Engineer: The target is a bacterial allophanate hydrolase C-terminal domain-containing protein, with this sequence: MSKIPSKFVFICGSALTGQPDHQNLQSATLIREAKTAPLYRLHSVKDGWHPGIYETAENGISIPGEVYELTLEQYEYLVSTEPPDMYPEEITLENGEVATAMLYPKALIEENNYPDISHIGGWAAYKKQQQQTEQKQSKE

The starting design is a 67-residue minibinder: QELVLPPRGRLLTLEEFRAFREANADVLPTEEVIGIVAPFNWAARGEPPEEVRRIFEERYPEYARLF

Modelled complex:
Amino acid sequence: MSKIPSKFVFICGSALTGQPDHQNLQSATLIREAKTAPLYRLHSVKDGWHPGIYETAENGISIPGEVYELTLEQYEYLVSTEPPDMYPEEITLENGEVATAMLYPKALIEENNYPDISHIGGWAAYKKQQQQTEQKQSKE
Amino acid sequence: QELVLPPRGRLLTLEEFRAFREANADVLPTEEVIGIVAPFNWAARGEPPEEVRRIFEERYPEYARLF
């Protein structure tokens, strides 16, 4: 019997449950909530347009997210929807498992001084903060 | 033989992505399908059009006139 090829993908940005691009996963199976190993930093690219994460040996943190199982077609579609300069890479989860995630070049983060938001506790928390700030300002 | 172009002005659906791949299956490997589709999606999401065109022309010069 042959197996249908699939990929395990770690999502930590706009395709998360409750985030605007969740439909880009095309109803792929959510496997579990997860965190990366403490080997990554999280930045806000273009004022919260999308996350930028990269691997680091020093001062890494665990980024919260979700693991999905995608068919190859679902994976290829998802990649076609990603912003420029994002690239797929295997990452290590906190339980030692590996998954594919979309990383962002550290050099571009440094060149553009994109803010480090690793202390906030993930992309969803960051976007919630942004939304609350905007709602407060619009009421004033 | 010319490519069947993706729609402009909005993000492709999975069905449109599949249709583009199938329409061009005899001439395009899947990695080129992704590489051609992604700039159309970037433009639809509001990336600067001059930057998107420059990247597309660099990566796929034989298809540049289609973008």
């Amino acid at each position: 019997m042959s197996k249908i090829p699939s990929k395990f993908v770690f999502i930590c940005g706009s395709a998360l449950t409750g985030q605007p691009d969740h439909q880009n996963l095309q109803s792929a199976t959510l496997i579990r909530e997860a965190k990366t190993a403490p080997l990554y930093r999280l930045h806000s690219v273009k004022d919260g347009w999308h996350p930028g994460i990269y691997e680091t040996a020093e001062n890494g943190i665990s980024i919260p997210g979700e693991v999905y199982e995608l068919t190859l077609e679902q994976y290829e579609y998802l990649v076609s929807t990603e912003p420029p300069d994002m690239y797929p890479e295997e990452i290590t989860l906190e339980n030692g498992e590996v998954a594919t995630a979309m990383l962002y070049p550290k050099a571009l983060i440094e060149e553009n001084n994109y803010p480090d938001i690793s202390h906030i506790g993930g992309w969803a928390a960051y976007k919630k903060q942004q939304q609350q700030t905007e709602q407060k300002q619009s009421k004033e | 033989q010319e490519l069947v172009l993706p729609p402009r002005g909005r993000l492709l659906t999975l069905e449109e992505f599949r249709a583009f791949r199938e329409a061009n299956a005899d001439v395009l490997p899947t990695e080129e399908v992704i590489g051609i589709v992604a700039p159309f999606n970037w433009a639809a999401r509001g990336e600067p059009p001059e930057e998107v065109r420059r990247i597309f022309e660099e990566r796929y010069p034989e298809y540049a006139r289609l973008f």

What does its site on the target look like?

Analyst: A helical stretch of the target presents E73, E76, Y77, V79, S80 and T81, followed by a loop with E82, P83, P84 and D85. Target Q26, K46 and W49 complete the site. The structures and binding effects discussed here, however plausible, are computed predictions rather than measurements.

Engineer: Consider I34H in the binder. Does it raise, lower or preserve binding?

Analyst: It lowers predicted binding. I34, in the binder's second helix, rests against target E76, V79 and S80. With histidine, the candidate has no reliable placement, perhaps because a polar ring fits poorly where a branched hydrocarbon sits. I34 stays.

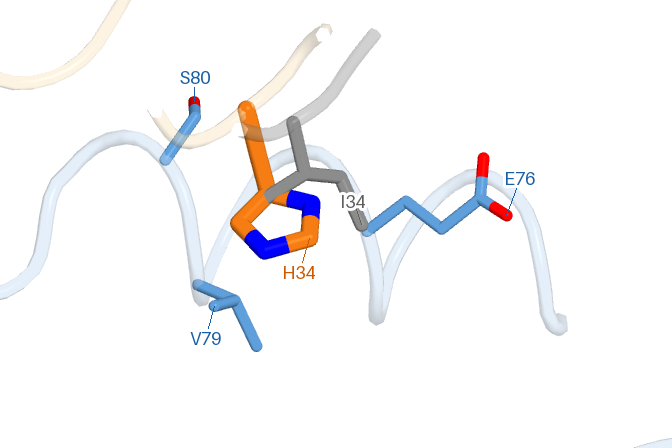
I34H beside target E76, V79 and S80, with the old side chain gray, the new one orange and target residues blue. In every panel, a dashed line is a polar contact in that particular model; the discussion ignores those that don't recur across predictions.

Engineer: Assess whether L12M damages binding.

Analyst: It doesn't; predicted binding is stable. This binder loop residue hydrogen-bonds to target Y77 through its backbone in both versions, which probably explains the tolerance. With no gain, L12 stays.

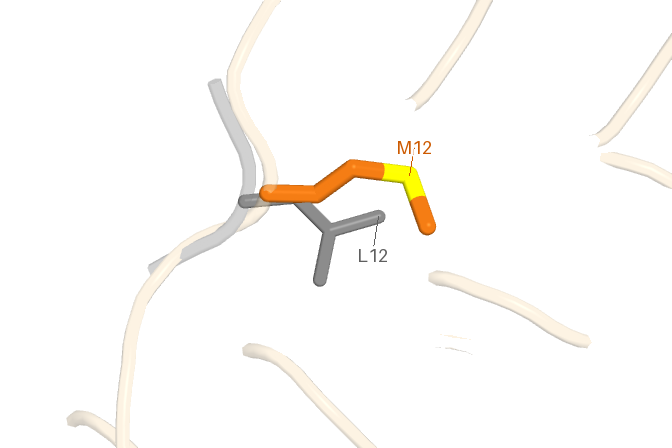
Close-up of L12M in the binder.

Engineer: Is the L14R candidate a stronger binder than the best design so far, or a weaker one?

Analyst: A far weaker one, as modelled. L14, in the binder's first helix, nestles against target Q26, E73 and Y77. Arginine leaves the binding arrangement uncertain. Despite the nearby glutamate, its charge seems a poor substitute for leucine's nonpolar packing.

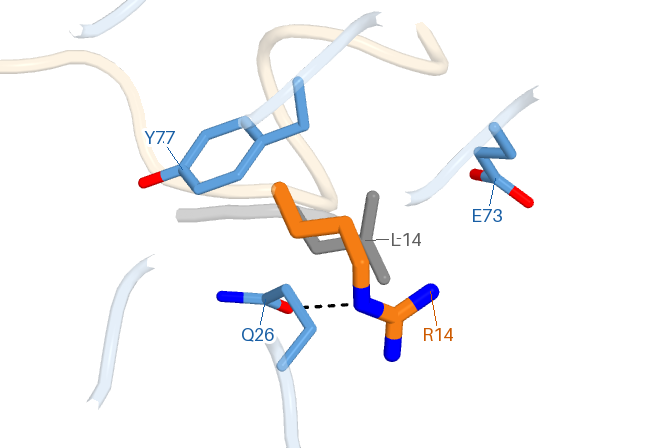
L14R with target Q26, E73 and Y77.

Engineer: Consider F17T. Does binding rise, fall or hold?

Analyst: It is predicted to fall sharply. The ring of binder F17, also in the first helix, lies against target E76, Y77 and S80. Small, polar threonine probably cannot cover that surface, and no dependable complex emerges.

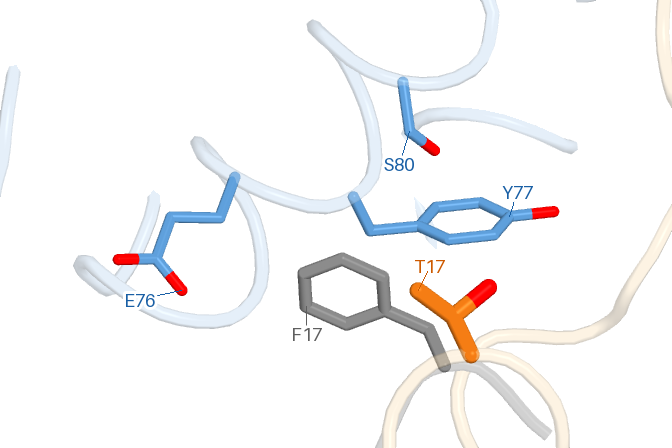
F17T with target E76, Y77 and S80.

Engineer: Assess whether L12V+R45S damages binding.

Analyst: It does; predicted binding suffers. Binder V12 keeps the backbone hydrogen bond to target Y77. In the binder's second helix, R45 forms a salt bridge with target D21, whereas serine only grazes target W49. Losing that charge pair is a plausible cause, but neither mutation appears alone. Neither is kept.

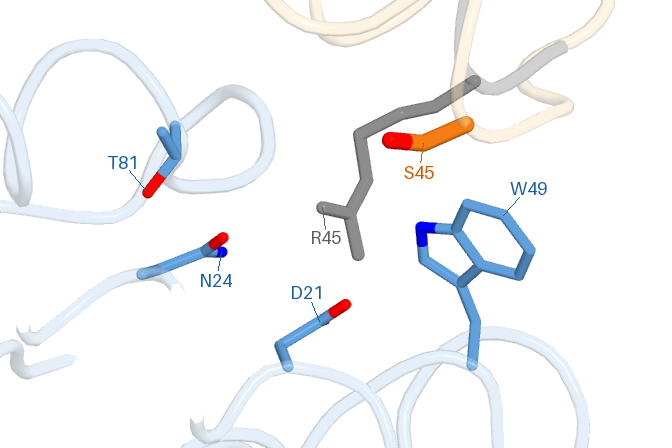
R45S with target D21, N24, W49 and T81.

Engineer: Which better describes L14H+R21M, stronger or weaker than the best design so far?

Analyst: Far weaker, by prediction. The binder's first helix gives up both the leucine against target Q26, E73 and Y77 and the arginine that forms salt bridges with target E73 and E76. The candidate cannot be placed with confidence. Histidine is more polar than leucine and methionine has no charge, so either could contribute.

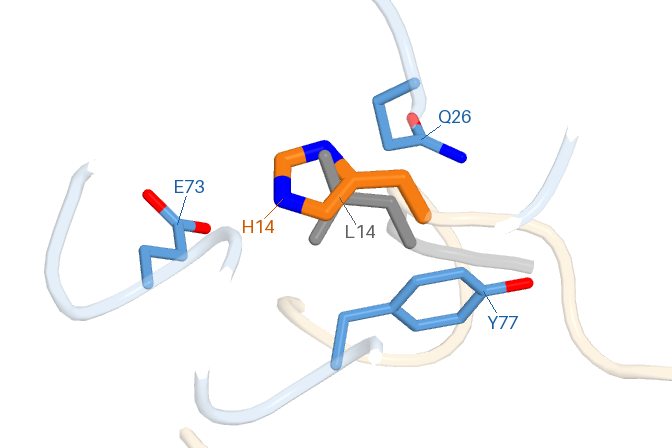
L14H with target Q26, E73 and Y77.

Engineer: Consider L14Y+E47G. Does it raise, lower or preserve binding?

Analyst: It greatly lowers expected binding. Tyrosine may be too bulky for leucine's place against target Q26, E73 and Y77. Glycine removes a binder loop side chain that pairs with target K46 and leans on target P84. The new contacts are uncertain, and the two effects cannot be separated. The starting design remains the best so far.

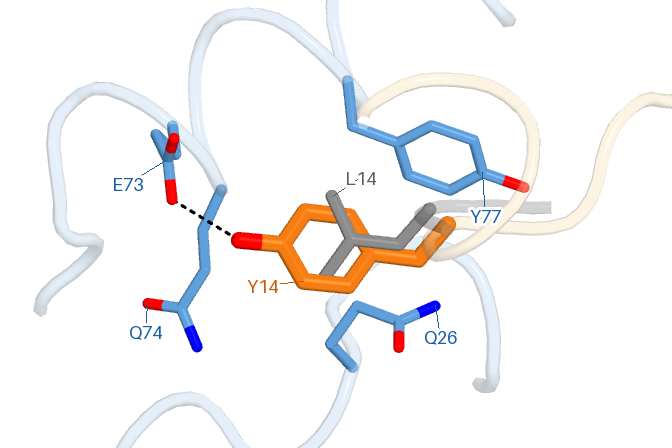
L14Y with target Q26, E73, Q74 and Y77.

Engineer: Assess whether V33L damages binding.

Analyst: It doesn't; predicted binding improves. At this position in the binder's second helix, neither residue makes steady contact with the target, and nearby binder V37 loses its packing against target S80. The contacts don't explain the gain, though leucine generally suits a helix better than valine. V33L is carried forward.

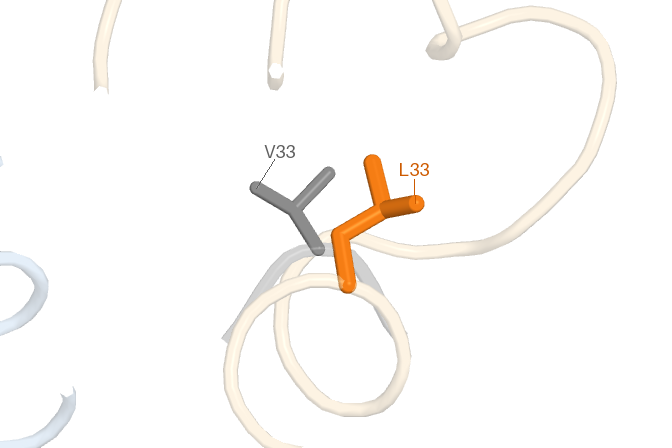
Close-up of V33L in the binder.

Engineer: Does adding V37A make a stronger binder or a weaker one?

Analyst: A stronger one, as computed. Both valine and alanine only brush target S80 from the binder's second helix. Elsewhere, binder E51 gains a salt bridge with target K46, while binder L11 loses contact with target T81. Alanine may steady the helix or let it settle differently. V37A is kept too.

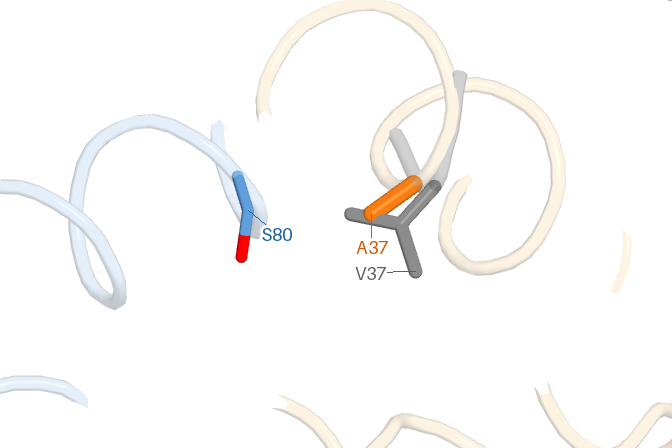
V37A with target S80.

Engineer: Consider T30V+P39G. What happens to binding?

Analyst: It is predicted to rise. Both positions lie in the binder's second helix. T30 rests against target E76, which valine only skims, and position 39 has no steady target contact either way. Binder E47 also loses a hydrogen bond to target W49, so the contacts don't account for the gain. Removing proline might ease helix strain, but neither mutation can take the credit alone. Both are kept.

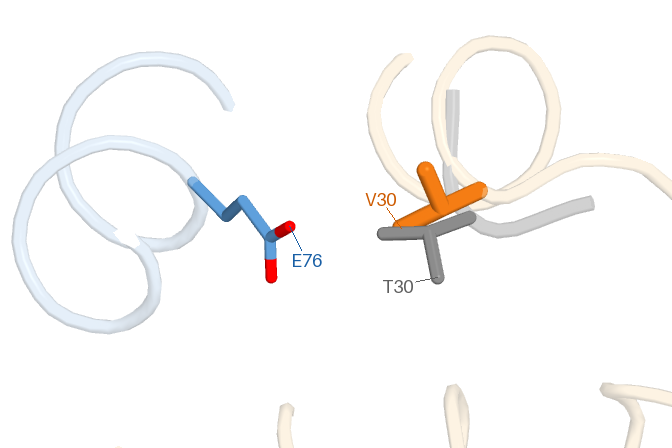
T30V with target E76.

Engineer: Assess whether F17R damages binding.

Analyst: It does; modelled binding suffers badly. A flexible, charged chain replaces the ring against target E76, Y77 and S80, and the candidate finds no convincing placement. This patch appears to favor a broad nonpolar face over a partner for its glutamate.

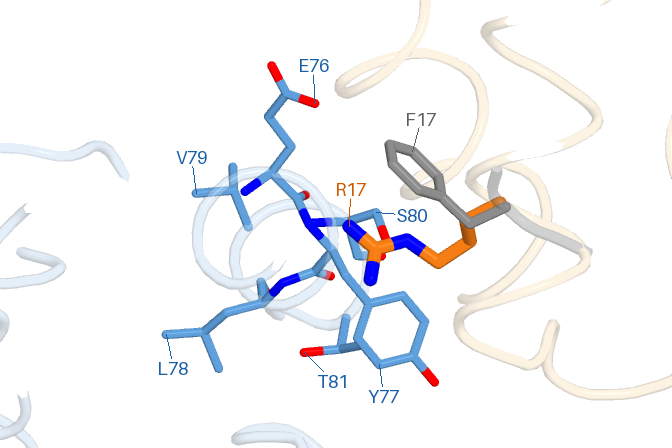
F17R, overlaid on the earlier design's pose, with target E76, Y77, L78, V79, S80 and T81.

Engineer: Is I34L stronger or weaker than the best design so far?

Analyst: Far weaker, in the predictions. Binder I34 reaches target E76, V79 and S80, while leucine keeps only E76. The two side chains are equal in size but branch differently, so shape seems to matter here beyond simply being hydrophobic.

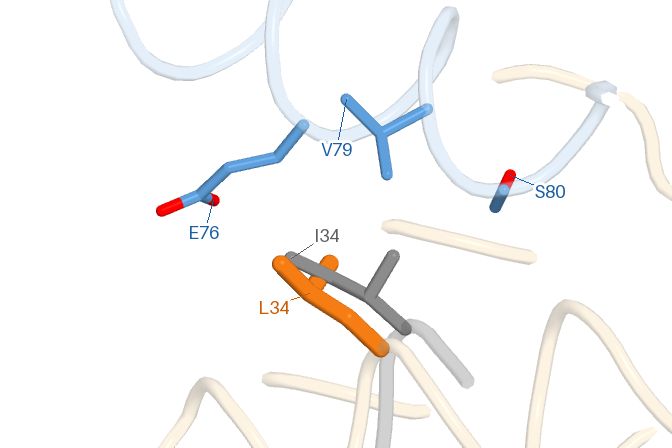
I34L with target E76, V79 and S80.

Engineer: Consider W42I. Does it raise, lower or preserve binding?

Analyst: It lowers predicted binding steeply. W42, in the binder's second helix, hydrogen-bonds to the backbone of target E82 and lies against target P83 and P84. Isoleucine still meets both prolines but has no side-chain donor. The missing hydrogen bond and flat ring probably explain the loss.

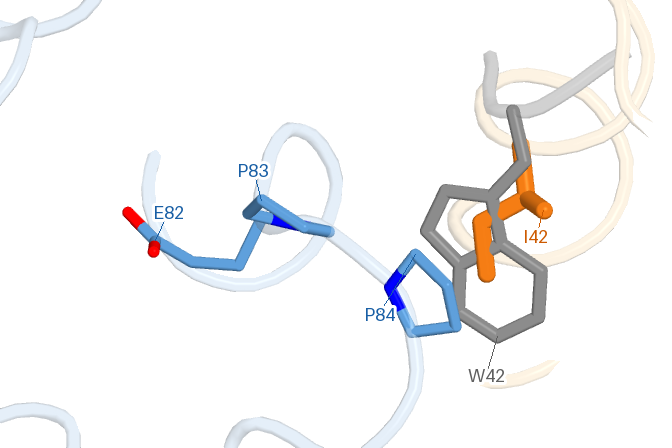
W42I with target E82, P83 and P84.

Engineer: Assess whether W42M damages binding.

Analyst: It does; expected binding suffers. Methionine keeps contact with target P84 but loses P83 and the hydrogen bond to E82. Target D85 gains a salt bridge with binder R54, but also has the like charge of binder E51 close by. The new pairing may partly explain why the loss is milder than with isoleucine. W42 stays.

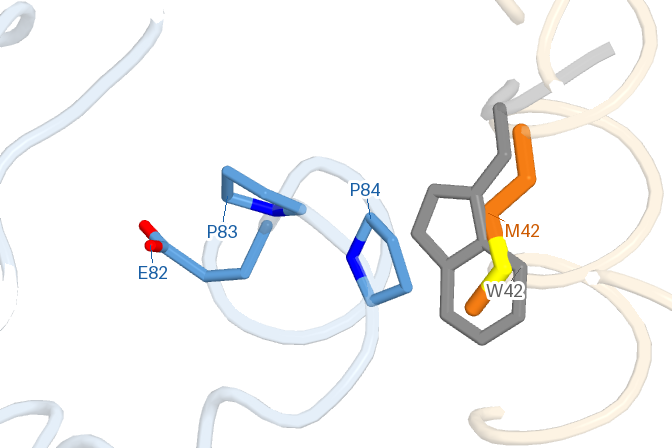
W42M with target E82, P83 and P84.

Engineer: Which better describes F17I, a stronger binder or a weaker one?

Analyst: A weaker one, as modelled. Isoleucine loses the ring's contact with target E76 and only lightly touches Y77 and S80. Binder L12 also loses its backbone hydrogen bond to target Y77. A smaller nonpolar side chain apparently does just part of phenylalanine's job.

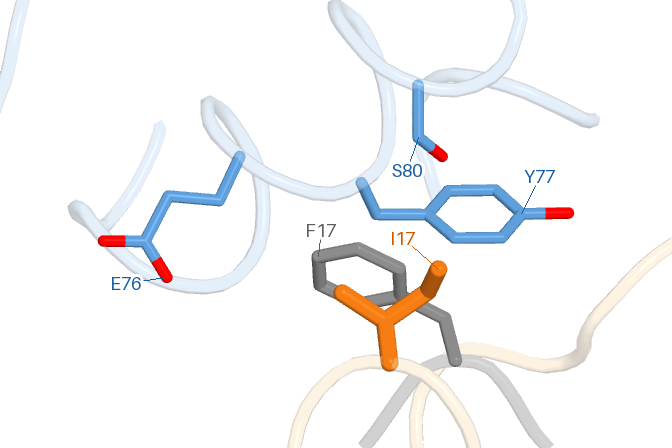
F17I with target E76, Y77 and S80.

Engineer: Consider F17Q. Does binding rise, fall or hold?

Analyst: Predicted binding falls a long way. With glutamine replacing the ring against target E76, Y77 and S80, the binder's position is unresolved. A polar amide probably cannot supply the same packing, so F17 stays.

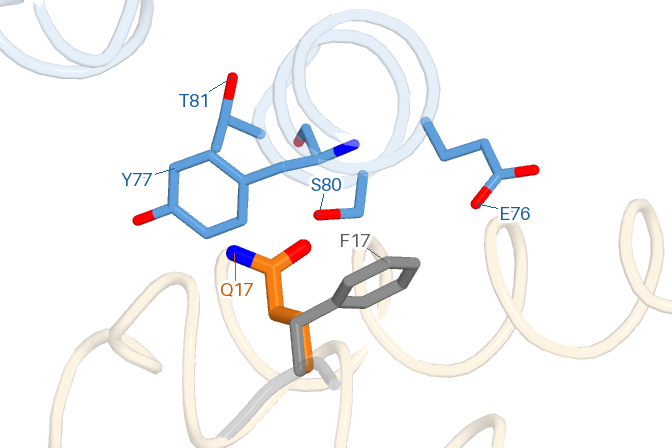
F17Q, overlaid on the earlier design's pose, with target E76, Y77, S80 and T81.

Engineer: Which design comes out best overall?

Analyst: The one carrying V33L+V37A+T30V+P39G, which has a confidently modelled interface and is predicted to bind far better than the start: QELVLPPRGRLLTLEEFRAFREANADVLPVEELIGIAAGFNWAARGEPPEEVRRIFEERYPEYARLF

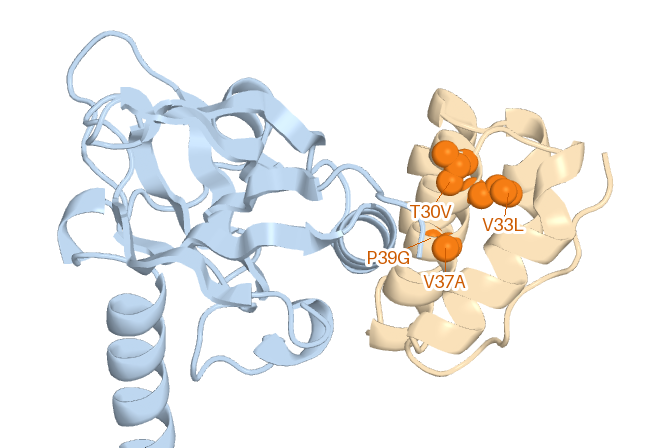
The final complex, with the target pale blue, the binder pale orange and side chains that differ from the start as orange spheres.

Engineer: What does this target want from a binder?

Analyst: Against the target's helix, the predictions favor well-fitted nonpolar side chains: leucine at binder position 14, a phenylalanine ring at 17 and isoleucine's particular branching at 34. Against the target's E82 to P84 loop, they favor binder W42, which supplies both a broad ring and a hydrogen bond donor.

Around that core, the best design matches charges, with binder R18 and R21 facing target E73, R21 also reaching target E76, and binder E47 facing target K46. None of these is mutated alone, so their separate worth is unknown. Binder A38 and N41 meet target S80, binder I55 meets target P84, and binder R45 now rests against target W49. Binder position 12 bonds through its backbone and tolerates methionine.

The predicted gains come from mutations in the binder's second helix that leave little or no direct target contact, possibly by improving how that helix supports the core. The predictions favor making changes there, while avoiding polar or charged replacements at binder positions 14, 17 and 34, smaller side chains at 17 and 42, and even leucine at 34.